# Fitting antibody loops to a DUF4286 family protein

How can one binder suit both greasy helices and a charged strand edge? This site on a DUF4286 family protein from Chloroflexota offers methionine, phenylalanine and glycine on its helices, beside strands bearing tyrosines, glutamates and exposed backbone groups. The binder is an antibody Fv. All structures and binding effects described here are computed, and none has been measured.

Target sequence: MAIVQRRVFYGKVGAADELVGWANEMYALIKTHNPSISYRVMSDHQSGRTDRVVAEIEVDSLADLDSMLSSLMEDEDLNAKFGEHFGKLGNLIEYAEVEQWTIH

Starting binder: VH: QVQLVQSGAEVKKPGASVKVSCKASGYTFKLYDINWMRQAPGQGLEWMGWILPRWKATTYADKFQGRVTFTLDTSISTAYMELSRLRSDDTAVYYCARPTEEFFQSSPLDIWGQGTLVTVSS VL: DVVMTQSPLSLPVTLGQPASISCRSSQSRPERYAEKALHWYLQKPGQSPQLLIYEASNRASGVPDRFSGSGSGTDFTLKISRVEAEDVGVYYCMQMLAISVTFGQGTKLEIK

Predicted structure:
Amino acid sequence: MAIVQRRVFYGKVGAADELVGWANEMYALIKTHNPSISYRVMSDHQSGRTDRVVAEIEVDSLADLDSMLSSLMEDEDLNAKFGEHFGKLGNLIEYAEVEQWTIH
Amino acid sequence: QVQLVQSGAEVKKPGASVKVSCKASGYTFKLYDINWMRQAPGQGLEWMGWILPRWKATTYADKFQGRVTFTLDTSISTAYMELSRLRSDDTAVYYCARPTEEFFQSSPLDIWGQGTLVTVSS
Amino acid sequence: DVVMTQSPLSLPVTLGQPASISCRSSQSRPERYAEKALHWYLQKPGQSPQLLIYEASNRASGVPDRFSGSGSGTDFTLKISRVEAEDVGVYYCMQMLAISVTFGQGTKLEIK
Repeated sequence: MAIVQRRVFYGKVGAADELVGWANEMYALIKTHNPSISYRVMSDHQSGRTDRVVAEIEVDSLADLDSMLSSLMEDEDLNAKFGEHFGKLGNLIEYAEVEQWTIH
Repeated sequence: QVQLVQSGAEVKKPGASVKVSCKASGYTFKLYDINWMRQAPGQGLEWMGWILPRWKATTYADKFQGRVTFTLDTSISTAYMELSRLRSDDTAVYYCARPTEEFFQSSPLDIWGQGTLVTVSS
Repeated sequence: DVVMTQSPLSLPVTLGQPASISCRSSQSRPERYAEKALHWYLQKPGQSPQLLIYEASNRASGVPDRFSGSGSGTDFTLKISRVEAEDVGVYYCMQMLAISVTFGQGTKLEIK
């Protein structure tokens, strides 16, 4: 059964568009080593008042996700790009949640 | 046992630098932020910033920007805080702490080091 | 520039009596995470701070049930139903956000 890891980012005021860009670039970095991953990025459809962005990645198991992330970190170029990319996130968000969901 | 163990007390002169270590054990070092705080004698706690070991991403509180540097040695699961151009008002106990949850999942700091007294006197 | 304001800053209490400590945030946070970001610490004399209440109202492991937390929005309260000698120390509220950690000034609890 597939698992969705869902990250909910509560952005600073006005950060939604930049957060969407950040999330899409993050998963592009992940796809470099794992082209078969499935992901999506969502923002509030009709509210300019909430800078909340949701990013979801679908995997076969959390163990597979851990393995994928660990192997990505052994690539020196990707690790440096991840570090640079994650450095930007702190300036965009105020709070973050992580959820795990089972797909039936 | 999840632990953070800090280096011993230091006495420094104004203008010098100090480097405090924070050795982690009992958990996967790369997965959790290390936060740094300080507490001047008789005063409250003050946050200095954090480092995420997995990507060496850092955030420094505005007050310390330009004087503090966080570094790591992942081979020994150790974080370092270096404060430069010391002044007498940098005399404080310095703490490292780890949140309950992994990176970018907001959670409280539940594991604290024992503290490191840094005394700056002429 | 968030400020967490505690009241009182000094709290002398008779053993066995209740105590109450207020914490107020200078800025409103969305209701969805305002409580989740708010935590309480006790620093006993000569020790590191220890987590007491997390997410406004949940007792950390090993914390006696005479401690309780409540509040929402910008106003939060820590209560001790009956103060014991071991409760002496400085109590801090703390707001933990992704890139910003802010402590209150501390409330020193002492036995009269």

Numbering is sequential along each chain rather than following an antibody scheme. Binder residues are marked heavy or light, and all others belong to the target.

## Light R32D

Problem: What happens when a positive charge in CDR-L1 becomes negative?

Solution: The variant ranks higher than the start, and the swap is kept. Both side chains rest against Tyr10, but light Arg32 also lies near the target's Arg52, so aspartate probably relieves a repulsion. Elsewhere, heavy Arg54 gains a salt bridge to Asp66.

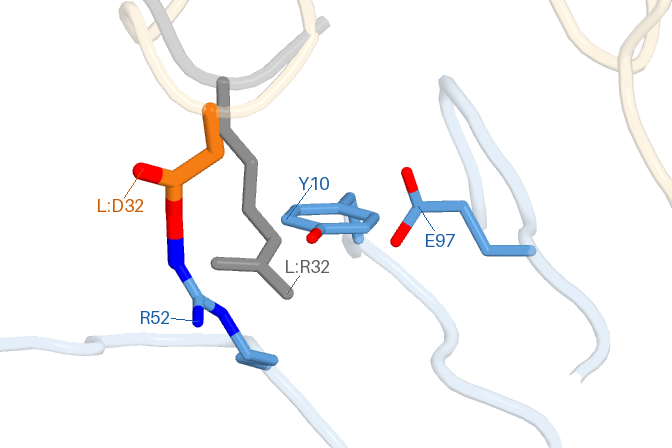
Light R32D beside Tyr10, Arg52 and Glu97, with the old side chain gray, the new one orange and target residues blue. In every panel, a dashed line is a polar contact in that particular model; the text follows the consensus of the predictions, so the two can differ.

## Heavy R54E

Problem: How does a similar charge reversal fare in CDR-H2?

Solution: Computed binding goes down sharply, so arginine stays. Heavy Arg54 pairs with Asp66 and touches Leu69 and Met73, whereas glutamate keeps only Leu69. An acid near Asp66 is probably unwelcome.

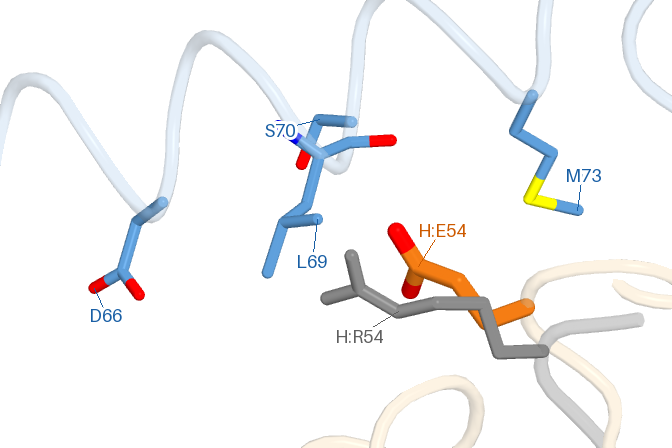
Heavy R54E with Asp66, Leu69, Ser70 and Met73.

## Light L97R

Problem: Does CDR-L3 benefit from trading leucine for arginine?

Solution: This variant ranks lower than the best design so far and is dropped. Simple contact with Glu94 becomes a salt bridge, but light Tyr33 loses its hydrogen bond to that same glutamate. The two side chains may compete for one partner.

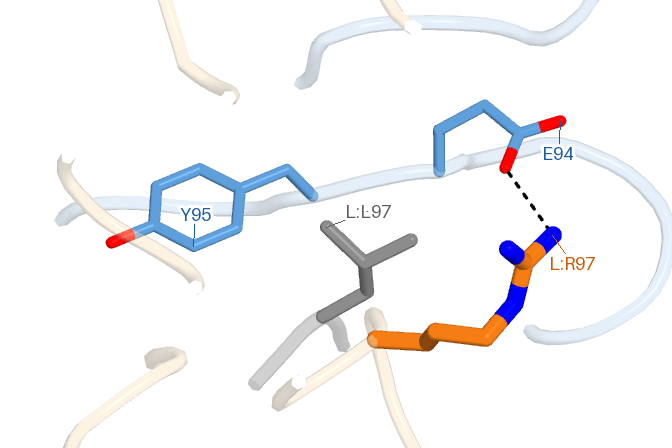
Light L97R with Glu94 and Tyr95.

## Light Y33M

Problem: Can flexible methionine stand in for a CDR-L1 tyrosine?

Solution: The modelled interface deteriorates greatly, and tyrosine stays. Methionine still touches Tyr10, Glu94 and Tyr95 but cannot donate the hydrogen bond to Glu94. Light Asp32 also loses touch with Tyr10. The hydroxyl, the rigid ring or both appear to matter.

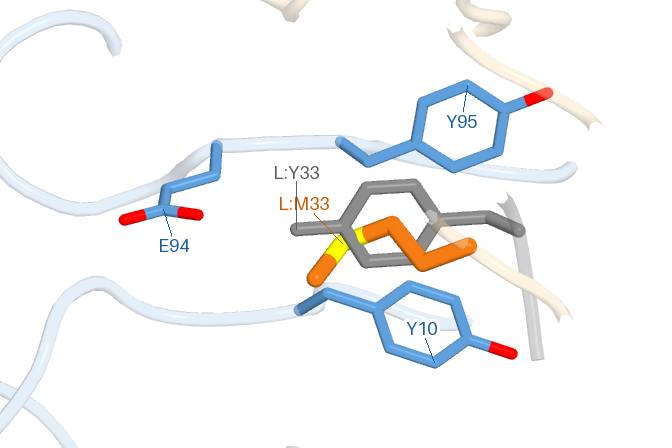
Light Y33M among Tyr10, Glu94 and Tyr95.

## Heavy F104T

Problem: What follows when a CDR-H3 phenylalanine becomes small, branched threonine?

Solution: The variant ranks far worse and is set aside. Heavy Phe104 lies against Phe86 and Leu89, and its backbone hydrogen-bonds to Arg7. With threonine the binder cannot be placed reliably, so there are no new contacts to explain the drop.

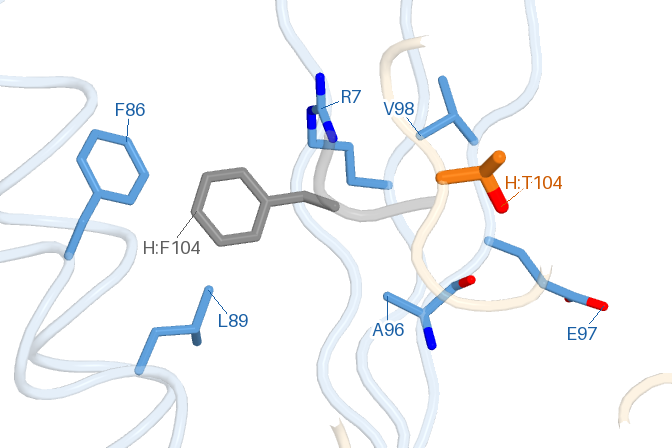
Heavy F104T laid onto the earlier pose, near Arg7, Phe86 and Leu89.

## Heavy W55H and light I99N

Problem: What if CDR-H2 and CDR-L3 each take a more polar side chain?

Solution: Together the swaps are predicted to improve binding, and both carry forward. Heavy His55 keeps tryptophan's contacts with Met73, Phe82 and Phe86, trades Leu69 for Gly83, and hydrogen-bonds to the Asn79 backbone. Light Asn99 touches Gly90 as isoleucine does, adding hydrogen bonds to that residue's backbone and to Asn91. Heavy Arg54 loses its salt bridge. Neither swap can be credited alone.

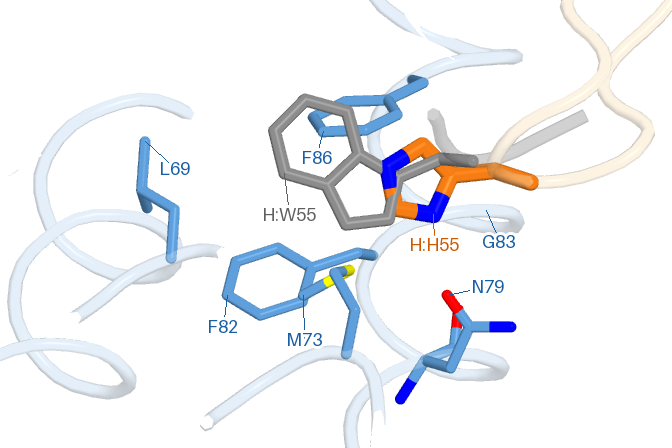
Heavy W55H with Leu69, Met73, Asn79, Phe82, Gly83 and Phe86.

## Heavy H55F

Problem: How does phenylalanine compare with that new histidine?

Solution: It ranks better, giving a new best design so far. The ring gives up Gly83 and the Asn79 hydrogen bond but retains Met73, Phe82 and Phe86, nonpolar neighbors that plausibly prefer a nonpolar partner. Salt bridges from heavy Lys30 and heavy Arg54 to Asp66 also form and may contribute.

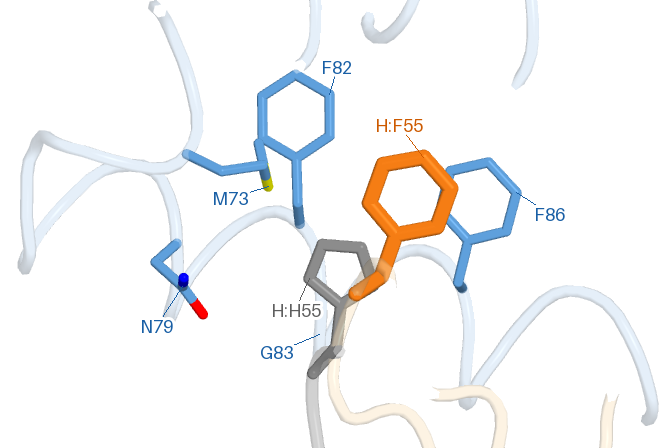
Heavy H55F with Met73, Asn79, Phe82, Gly83 and Phe86.

## Heavy F55N

Problem: Does a small amide suit the same position?

Solution: Computed binding goes down, and phenylalanine remains. Asparagine touches Gly83 and Phe86 but leaves Met73 and Phe82, and both salt bridges to Asp66 disappear. It probably covers the greasy patch less well.

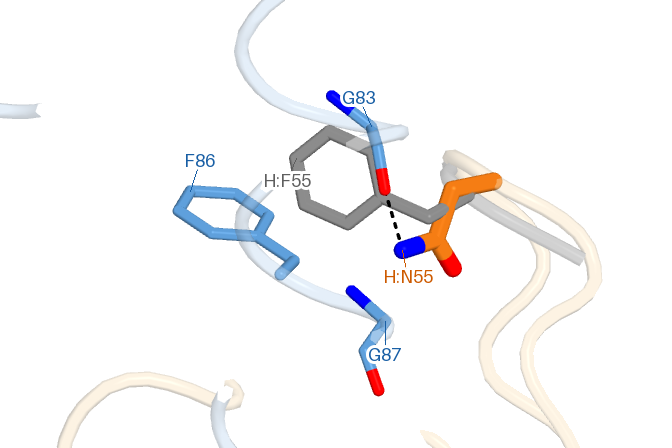
Heavy F55N near Gly83, Phe86 and Gly87, with the old binder laid onto the new pose.

## Heavy Q105Y

Problem: What does tyrosine do in place of a CDR-H3 glutamine?

Solution: The ranking is essentially unchanged, so glutamine stays. It touches Val98 and hydrogen-bonds to its backbone, while tyrosine leans on Glu97 instead. New hydrogen bonds elsewhere, including one from heavy Arg54 to Ser70, may offset the loss.

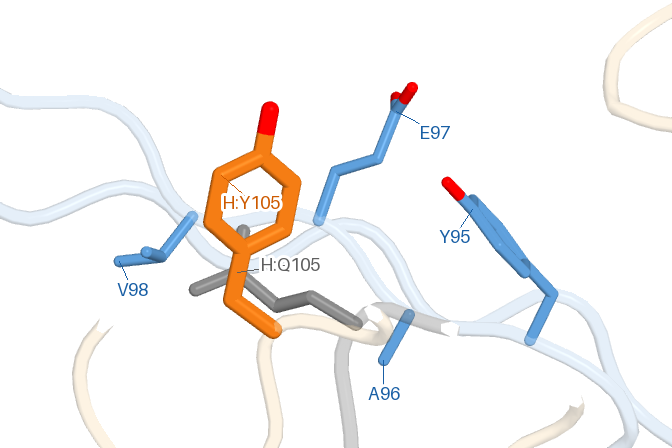
Heavy Q105Y along Tyr95, Ala96, Glu97 and Val98.

## Heavy F55Y and light N99E

Problem: What comes of adding a hydroxyl in CDR-H2 and an acid in CDR-L3?

Solution: The pair is predicted to impair binding and is not kept. Heavy Tyr55 meets the same three residues as phenylalanine. Light Glu99 still touches Gly90 but lacks both of asparagine's hydrogen bonds. That loss is a plausible cause, though neither swap is tested separately.

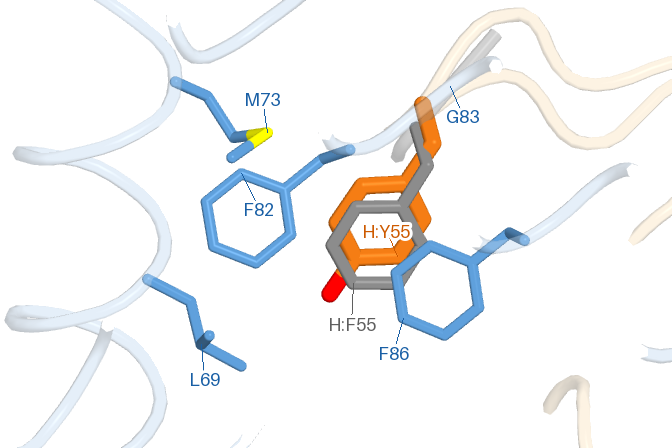
Heavy F55Y with Leu69, Met73, Phe82, Gly83 and Phe86.

## Heavy F55R and heavy T59N

Problem: How does CDR-H2 respond to an arginine and an asparagine together?

Solution: The variant ranks far lower, and both swaps are dropped. Heavy Arg55 hydrogen-bonds to Asn79 and touches Phe82, Gly83 and Phe86, but loses Met73. Heavy Thr59 only grazes Gly87, and its replacement finds no lasting partner. The binder shifts and loses its Asp66 salt bridges. Charge on a greasy patch may be costly, but the two effects cannot be separated.

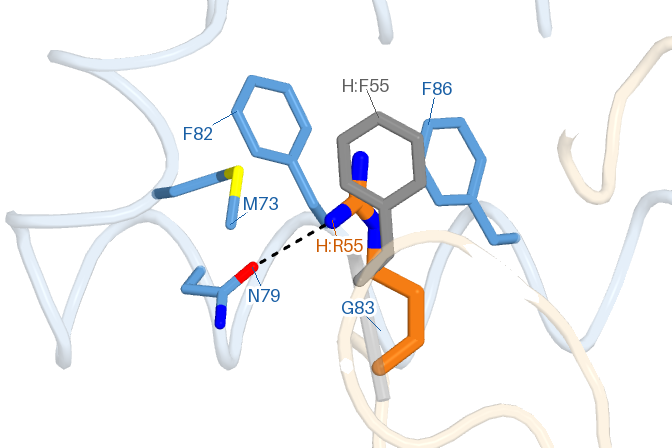
Heavy F55R with Met73, Asn79, Phe82, Gly83 and Phe86.

## Heavy F104N

Problem: Can asparagine replace this CDR-H3 ring?

Solution: Computed binding holds about level, and the swap is not adopted. In the best design so far, heavy Phe104 touches Leu89 and Ile93 and makes a backbone hydrogen bond with Ala96. Asparagine meets Val98 instead, while the backbone of heavy Phe103 bonds to Arg7. The loop seems able to adjust, so ring loss alone may not explain the threonine result, which comes from an earlier design.

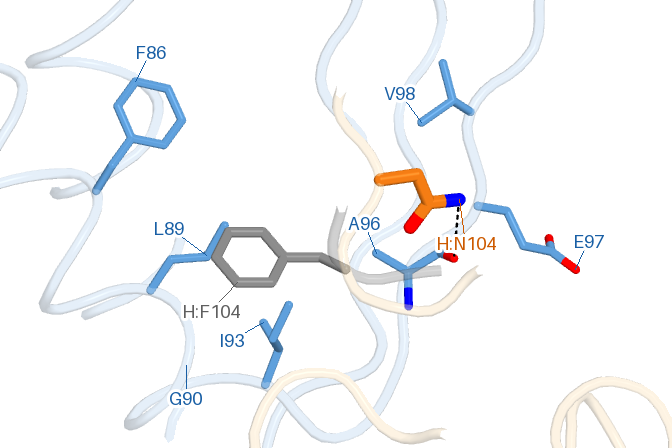
Heavy F104N near Leu89, Ile93, Ala96 and Val98.

## Heavy R54N

Problem: What if the CDR-H2 arginine becomes a neutral amide?

Solution: The modelled interface deteriorates markedly, so arginine is retained. Asparagine touches Met73 but gives up Leu69 and the Asp66 salt bridge. Since neutral and acidic replacements both rank far lower, arginine's charge or reach probably contributes.

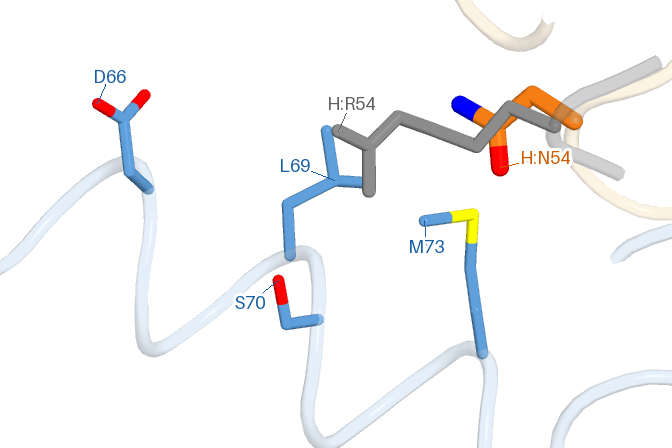
Heavy R54N with Asp66, Leu69, Ser70 and Met73.

## Heavy F104Y

Problem: How does a hydroxyl on the CDR-H3 ring affect the design?

Solution: The variant ranks about the same, leaving phenylalanine in place. Tyrosine exchanges Leu89, Ile93 and Ala96 for contacts with Phe86 and Arg7, including a hydrogen bond from its backbone to Arg7. Heavy Ser106 picks up the bonding to Ala96, which suggests an even trade.

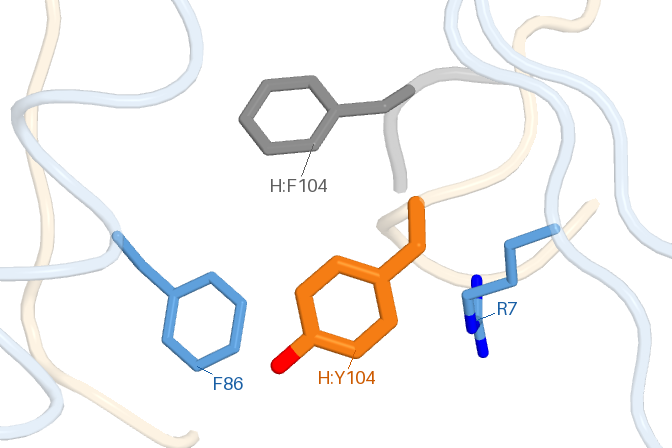
Heavy F104Y beside Arg7 and Phe86, with the old binder laid onto the new pose.

## Heavy A57L

Problem: What happens when a CDR-H2 alanine grows into leucine?

Solution: Computed binding goes up, and the swap is kept. Alanine touches Gly83 and Phe86, while leucine covers Phe86 and Gly87. The binder shifts, bringing heavy Phe55 against Asn79 and Gly83 and breaking both Asp66 salt bridges. Glycines leave the helix surface open, and fuller coverage there may outweigh the lost charge pairs.

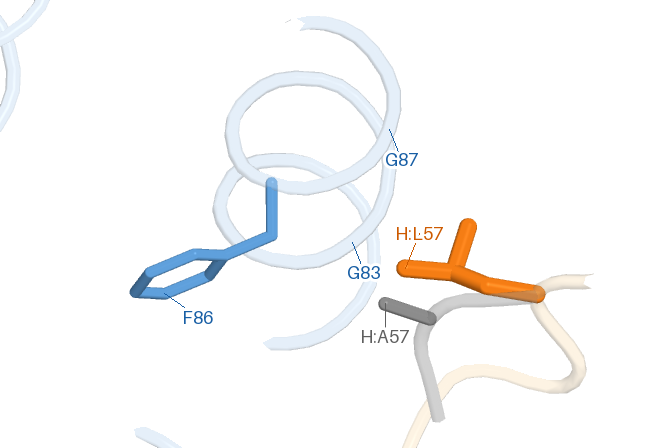
Heavy A57L with Gly83, Phe86 and Gly87.

## What this target wants

The best design overall carries heavy W55F and A57L with light R32D and I99N. It ranks far above the start, and its interface is predicted with confidence.

Final binder: VH: QVQLVQSGAEVKKPGASVKVSCKASGYTFKLYDINWMRQAPGQGLEWMGWILPRFKLTTYADKFQGRVTFTLDTSISTAYMELSRLRSDDTAVYYCARPTEEFFQSSPLDIWGQGTLVTVSS VL: DVVMTQSPLSLPVTLGQPASISCRSSQSRPEDYAEKALHWYLQKPGQSPQLLIYEASNRASGVPDRFSGSGSGTDFTLKISRVEAEDVGVYYCMQMLANSVTFGQGTKLEIK

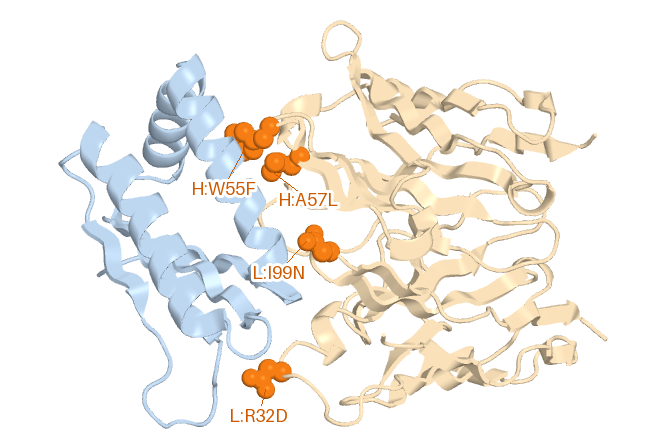
The final complex, with the target pale blue, the binder pale orange and side chains that differ from the start as orange spheres.

On the helices, the predictions favor nonpolar coverage around Phe86 by heavy Phe55 and heavy Leu57. They also favor heavy Arg54, although it ends up against Met73 without its salt bridge, so that bridge may not be its whole value. Light Asn99 offers a hydrogen bond to the Gly90 backbone, but its benefit is never isolated.

Along the strands, the predictions favor light Tyr33 against Tyr10, Glu94 and Tyr95, and an acid at light position 32, which finally pairs with Arg49. Heavy Ser106 and light Ala98 make backbone hydrogen bonds to Ala96 and Glu94, and light Lys36 pairs with Glu97, though none of these is varied. CDR-H3 has some latitude, accepting asparagine or tyrosine at heavy 104 and tyrosine at heavy 105.

The predictions argue against glutamate or asparagine at heavy 54, a small polar residue at heavy 55, threonine at heavy 104 and methionine at light 33. They also disfavor arginine at light 97, where a new salt bridge comes with the loss of a neighbor's hydrogen bond.